Researcher: The target is a bacterial thiol-disulfide isomerase/thioredoxin: MASRHYPAPELDVSEWIGTPHTLEELRGKVVLIETFQMLCPGCVRYGLPQAQKVHRAFPQVTVLGLHTVFEHHEVTGVDALKVFLSEFRMTFPVGIDRQDGGMLPVTMRKYGLEGTPSTLVVDREGGLALSHFGQLDDLALGAVLGQVMADGRNE

The starting minibinder is: SLNKLRILWRRAADIAQGADDKDFAVYVFYYYFKIAVAVLGFSPDEVTDFFRESFQSEEGRAVREYLRREFGLTPDQVLRRVRERLQ

A model of the two together, with the target as the first chain:
């Protein structure tokens, strides 16, 4: 059956740290996408730690990071990102959102995101079940994930 | 360039001013310090001098006062812990 949510746009990633993924290949899986910038205070304090908790606690949820750089490009290259993820102990795959010369990277624009951190949940049918900008309460996220996982339990 | 160090220090300072934990506050400075050294090619002494000067400037007043008030830490104590962790 088709998702009750609008289709999540496909990711447009220029480079992956870790296993590459597409939303099309992840059909049947619940996906959490944490968008971030390595220099974003809310991402460092709240968003990335929350994504890592989900990654550790819910093996049935595929967690991906998306590095959506729109400022300080001169210090946020792939080598800096690798050091950041290693030191911060983030173990989920991270895609670098494609830059095409616009003010915002491509996936961030396709989703109409306001900034970082943003938390996206994609259901098993590829529908965008959550798009939340800013700090997100652990209990609120847990409720969304629980509903989305339960909706597909017959698979 | 020194502008890259300014960016890294400013962001570490911003994050640290919200920290509830002394070790986390020091770790944030360590992590951006390490990027400056391991990725951007600055020497540890260059980064130490720049961060110390930044802490002592007007721009550094808020984070310096926060670290002292919340954790009893001075900038030199932070930088010493950062340098020790790099070993």

Modeller: All structures and outcomes here are computed, not measured by experiment.

Researcher: Does I7A help or hurt, or is it neutral?

Modeller: It hurts badly, by prediction. Ile7, on the binder's first helix, rests against target His72 and Glu74. Alanine may be too short to fill that space, but no reliable pose emerges to show its contacts.

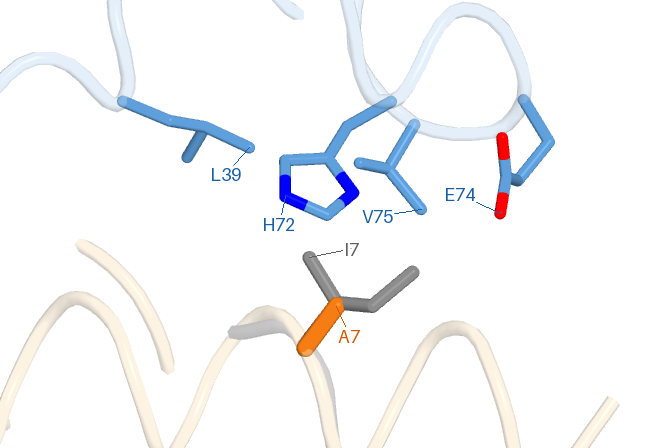
I7A laid onto the earlier pose, with the old side chain gray, the new one orange, and target Leu39, His72, Glu74 and Val75 blue. Throughout, dashed lines are the polar contacts of just the one model drawn; the text counts only contacts that most of the models share.

Researcher: Should I expect I7T to boost binding?

Modeller: No, expect a steep decline. Threonine keeps target His72 but loses Glu74, and binder Ile15 slips off target Arg45. A smaller, polar side chain seems a poor substitute for isoleucine here.

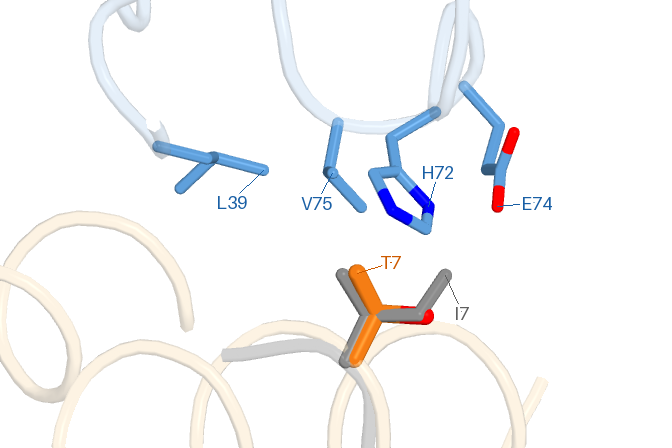
I7T with target Leu39, His72, Glu74 and Val75.

Researcher: Does R11G make the binder stickier?

Modeller: Yes, it is predicted to be stickier, and becomes the running best. Arg11, on helix 1, touches target Leu39, forms a salt bridge with Glu71 and hydrogen-bonds to His72; glycine merely grazes Leu39. However, binder Ile7 gains target Val75. Backbone hydrogen bonding to target Arg45 moves from binder Gly18 to Asp14 and Ile15, though Ile15 stops packing against it. Removing bulk may let the helix settle better.

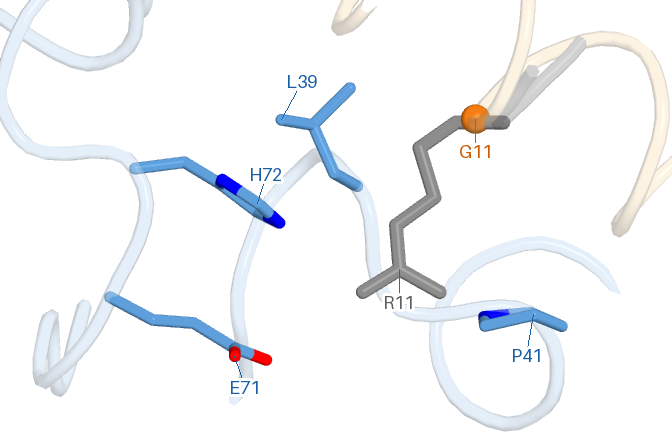
R11G with target Leu39, Pro41, Glu71 and His72.

Researcher: Tell me whether I15F affects binding.

Modeller: It seems to: predicted binding weakens sharply. Ile15, on helix 1, lies against target Pro41 and Val44, with a backbone hydrogen bond to Arg45. Phenylalanine keeps only Pro41, and binder Ile7, Asp14 and Tyr32 also lose contacts. The ring is probably too bulky.

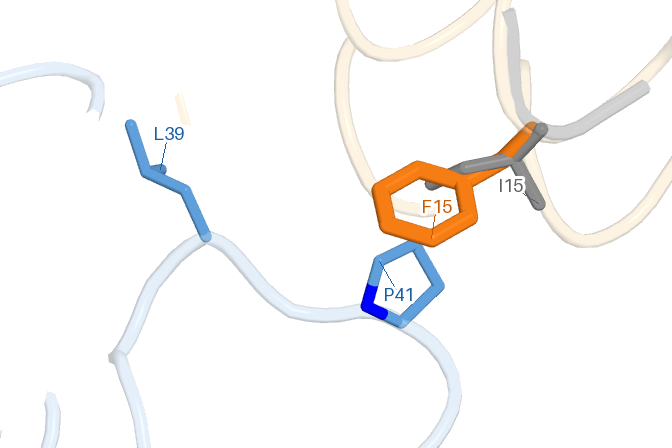
I15F, the old binder laid onto the new pose, with target Leu39 and Pro41.

Researcher: What's the likely effect of I7P?

Modeller: A loss in predicted binding. Proline retains target His72 and Val75 but drops Glu74, while binder Phe24 and Lys34 lose target Val44 and Val83, respectively. Lacking a backbone amide hydrogen, proline may also disturb helix 1.

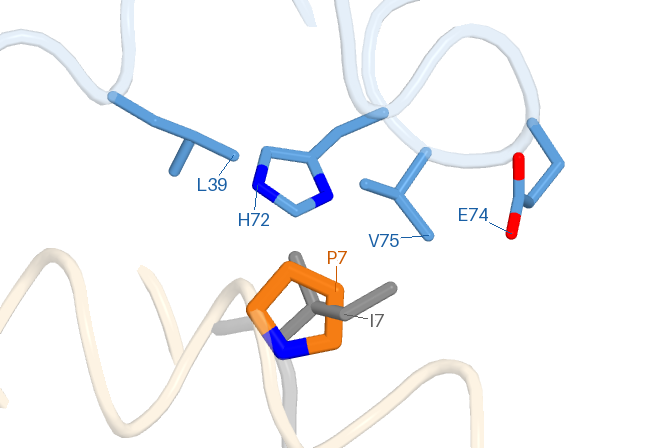
I7P with target Leu39, His72, Glu74 and Val75.

Researcher: Is L40F a gain or a loss, in your view?

Modeller: A predicted gain, so it joins R11G in the running best. Leu40, on helix 2, hardly reaches target Val75, whereas phenylalanine sits against it. Binder Ile35 also picks up target Phe84. The larger nonpolar side chain plausibly fills a gap.

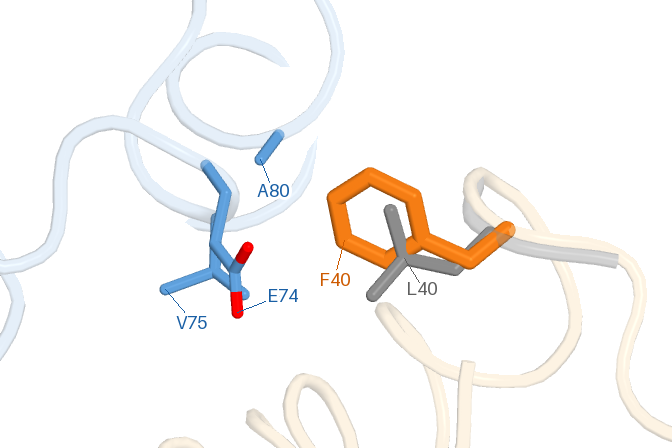
L40F with target Glu74, Val75 and Ala80.

Researcher: How would you rate D14T?

Modeller: Neutral, as modelled, so Asp14 stays. This helix 1 position gives up its backbone hydrogen bond to target Arg45, and threonine only brushes Pro41 and Arg45. A new hydrogen bond from binder Tyr30 to target Glu87 may compensate.

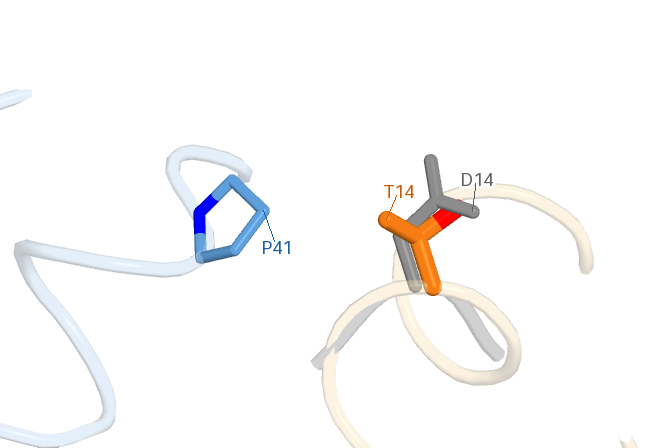
D14T with target Pro41.

Researcher: Should I expect a boost from I35M?

Modeller: No, expect a large decline. Ile35, on helix 2, nestles against target Ala80, Val83 and Phe84. Methionine keeps Ala80 and trades the others for Met38, while binder Tyr32 loses its packing against target Met38 and Phe84. The long, flexible chain may fit this patch less well than a branched one.

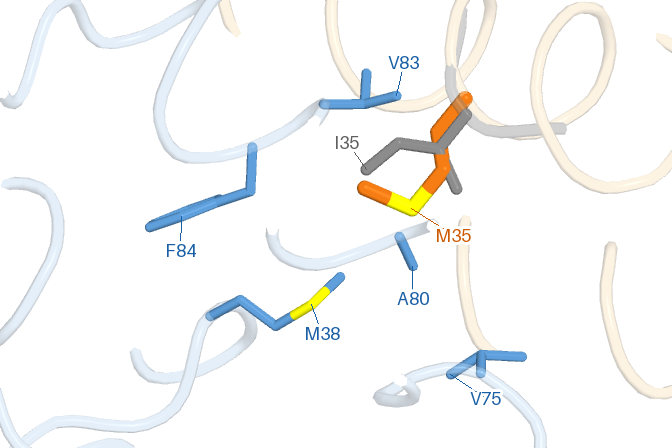
I35M with target Met38, Val75, Ala80, Val83 and Phe84.

Researcher: Does I15K make it stickier?

Modeller: No, far less sticky in the prediction. Lysine holds target Pro41 but loses Val44 and the backbone bond to Arg45. The pose shifts, and binder Asn3, Asp14 and Phe24 lose contacts too. A positive charge is probably unwelcome on a nonpolar patch beside an arginine.

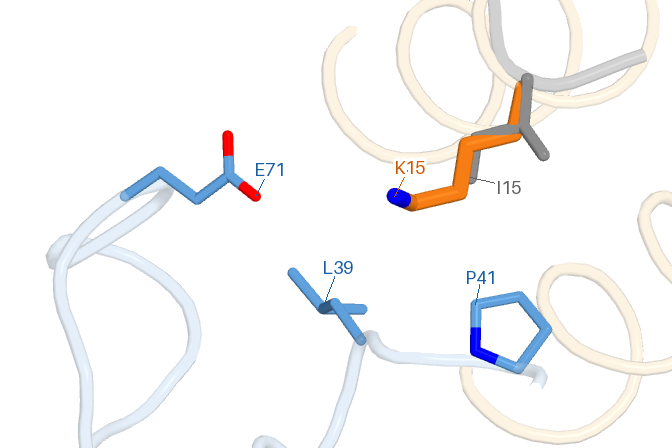
I15K, the old binder laid onto the new pose, with target Leu39, Pro41 and Glu71.

Researcher: Tell me whether F24I affects binding.

Modeller: It isn't predicted to, and Phe24 stays. That helix 2 ring leans on target Val44 and Arg45, which isoleucine scarcely reaches. Gains elsewhere, including binder Ile15 against target Leu39 and binder Tyr31 against target Phe84, may offset the loss.

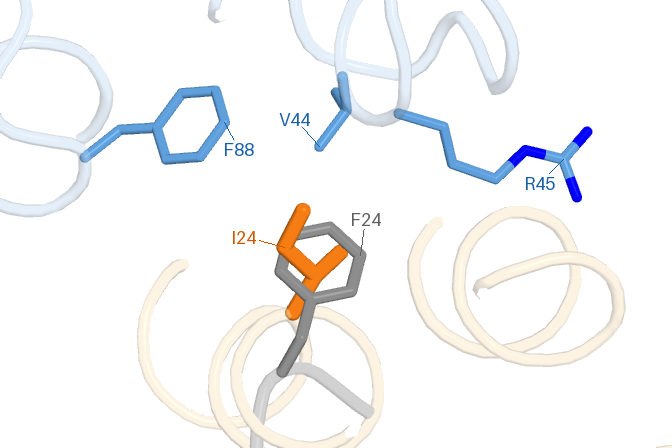
F24I with target Val44, Arg45 and Phe88.

Researcher: What's the likely effect of K34M?

Modeller: A loss in binding is expected. Lys34, on helix 2, lies along target Glu87 and forms a salt bridge with it. Methionine preserves the packing without the charge, which suggests that the salt bridge matters.

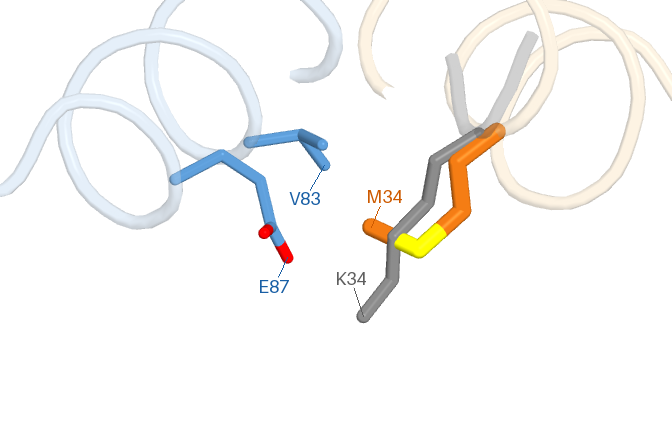
K34M with target Val83 and Glu87.

Researcher: Is Y31F a gain or a loss?

Modeller: A computed loss. Tyr31, on helix 2, contacts target Glu87 and Phe88, and phenylalanine adds Val83 and Phe84. Yet binder Asp14, Tyr32 and Ile35 lose their contacts with target Arg45, Phe84 and Ala80, respectively. The ring may settle in at its neighbours' expense.

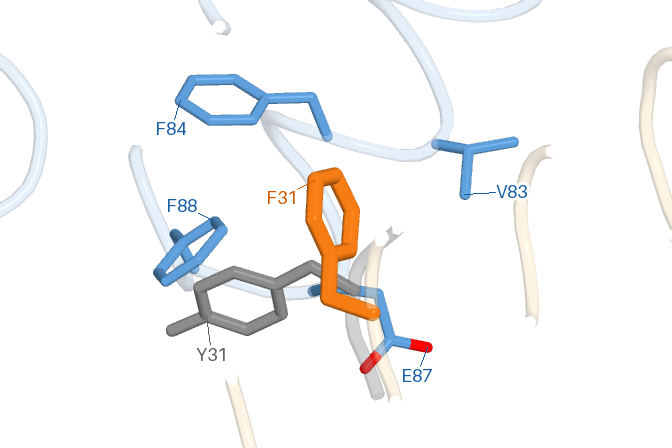
Y31F with target Val83, Phe84, Glu87 and Phe88.

Researcher: Rate F40P: helps, hurts, or neutral?

Modeller: It is predicted to hurt greatly. Phe40 covers target Val75, while proline makes no lasting contact, and binder Phe24 and Val39 lose packing as well. Proline probably both reopens the gap and distorts helix 2.

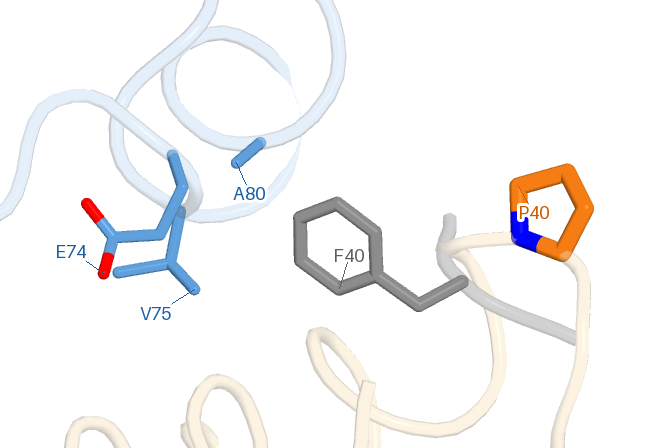
F40P with target Glu74, Val75 and Ala80.

Researcher: Should I expect Y31V to boost binding?

Modeller: Yes, a boost is predicted, and this design becomes the running best. Valine keeps tyrosine's contacts with target Glu87 and Phe88. Binder Tyr27 now packs against both and gains a hydrogen bond to Glu87, although binder Phe24 and Tyr32 lose some packing. Unlike either ring, valine may leave Tyr27 room to pack closely.

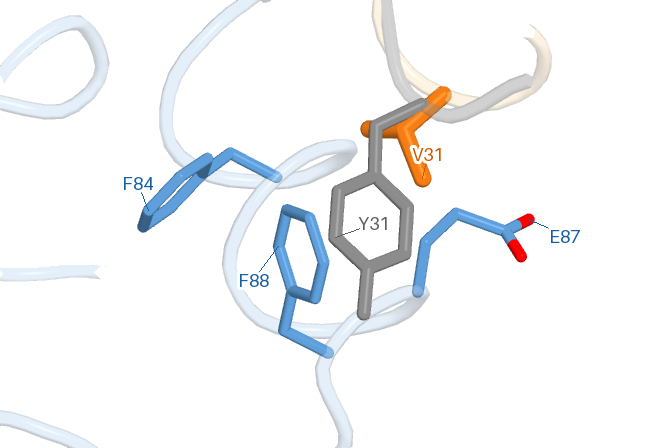
Y31V with target Phe84, Glu87 and Phe88.

Researcher: Does I15N make the binder stickier?

Modeller: No, about equally sticky as modelled, so Ile15 stays. Asparagine retains target Pro41 and Val44 and hydrogen-bonds to the Leu39 backbone. Backbone bonding to target Arg45 passes from binder positions 14 and 15 to Gln17. A polar residue seems acceptable here if it is compact and finds a partner.

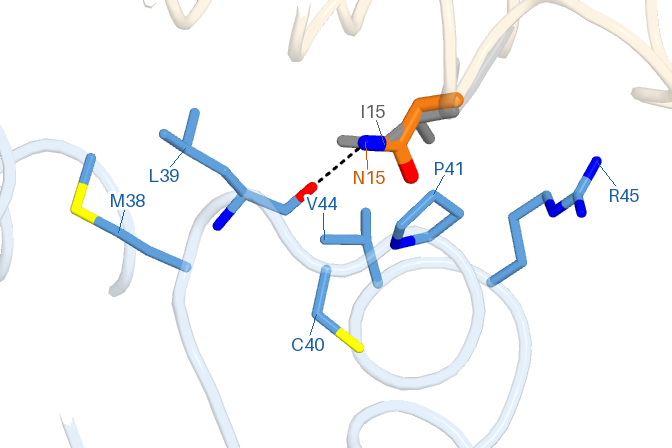
I15N with target Met38, Leu39, Cys40, Pro41, Val44 and Arg45.

Researcher: Tell me whether Y32F affects binding.

Modeller: It doesn't appear to in the prediction, so Tyr32 stays. This helix 2 tyrosine hydrogen-bonds to the backbone of target Met38 and touches Leu39 and Phe84. Phenylalanine loses that bond but packs against all of them, suggesting that the hydroxyl is dispensable.

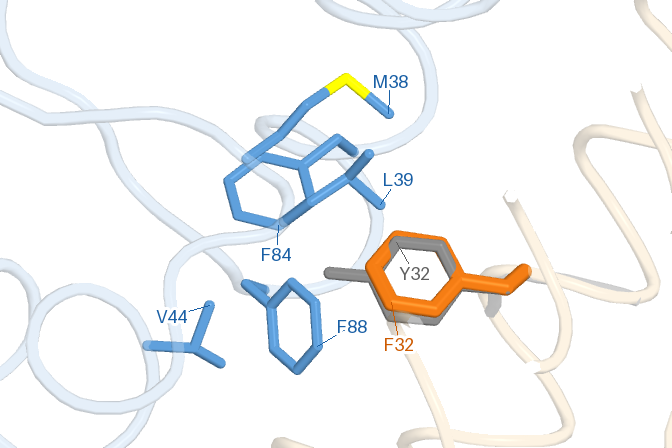
Y32F with target Met38, Leu39, Val44, Phe84 and Phe88.

Researcher: What's the likely effect of G11L?

Modeller: A predicted loss. Leucine presses against target Leu39, which glycine only skims, but binder Tyr32 loses that same residue. Binder Lys4 also leaves target Glu74, and binder Asp14 loses its bond to target Arg45. As with arginine, bulk here seems to obstruct other contacts.

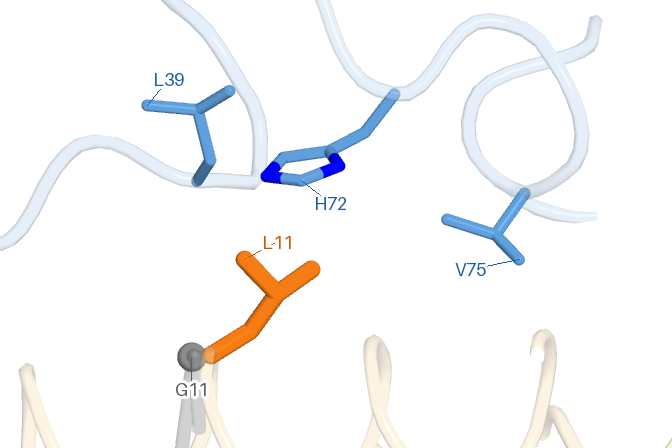
G11L with target Leu39, His72 and Val75.

Researcher: Which design is best overall?

Modeller: The one carrying the mutations R11G, Y31V and L40F, predicted to bind far better than the start: SLNKLRILWRGAADIAQGADDKDFAVYVFYVYFKIAVAVFGFSPDEVTDFFRESFQSEEGRAVREYLRREFGLTPDQVLRRVRERLQ

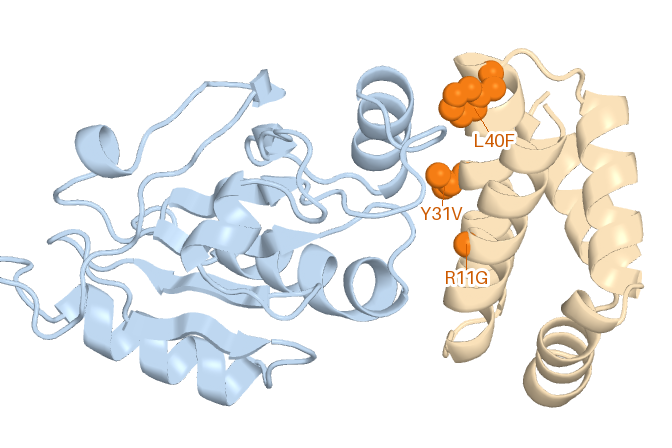
The final complex, with the target pale blue, the binder pale orange and side chains that differ from the start as orange spheres.

Researcher: What does this target want from a binder?

Modeller: On helix 1, the predictions favor isoleucine at 7, against the target loop bearing His72, Glu74 and Val75, and glycine at 11. Position 15 suits a compact residue, isoleucine or asparagine, against target Pro41 and Val44.

On helix 2, they favor valine at 31, with Tyr27 alongside it on target Glu87 and Phe88, and lysine at 34 to pair with Glu87. Tyrosine or phenylalanine serves at 32, over target Leu39 and Phe84. Isoleucine at 35 and phenylalanine at 40 cover the nonpolar surface of target Val75, Ala80 and Val83. Binder positions 14 and 24 tolerate the mutations tried.

The predictions disfavor shrinking position 7, bulk at 11, phenylalanine or lysine at 15, methionine at 34 or 35, and proline at 7 or 40. They also caution against adding contacts at one residue when its neighbours lose theirs.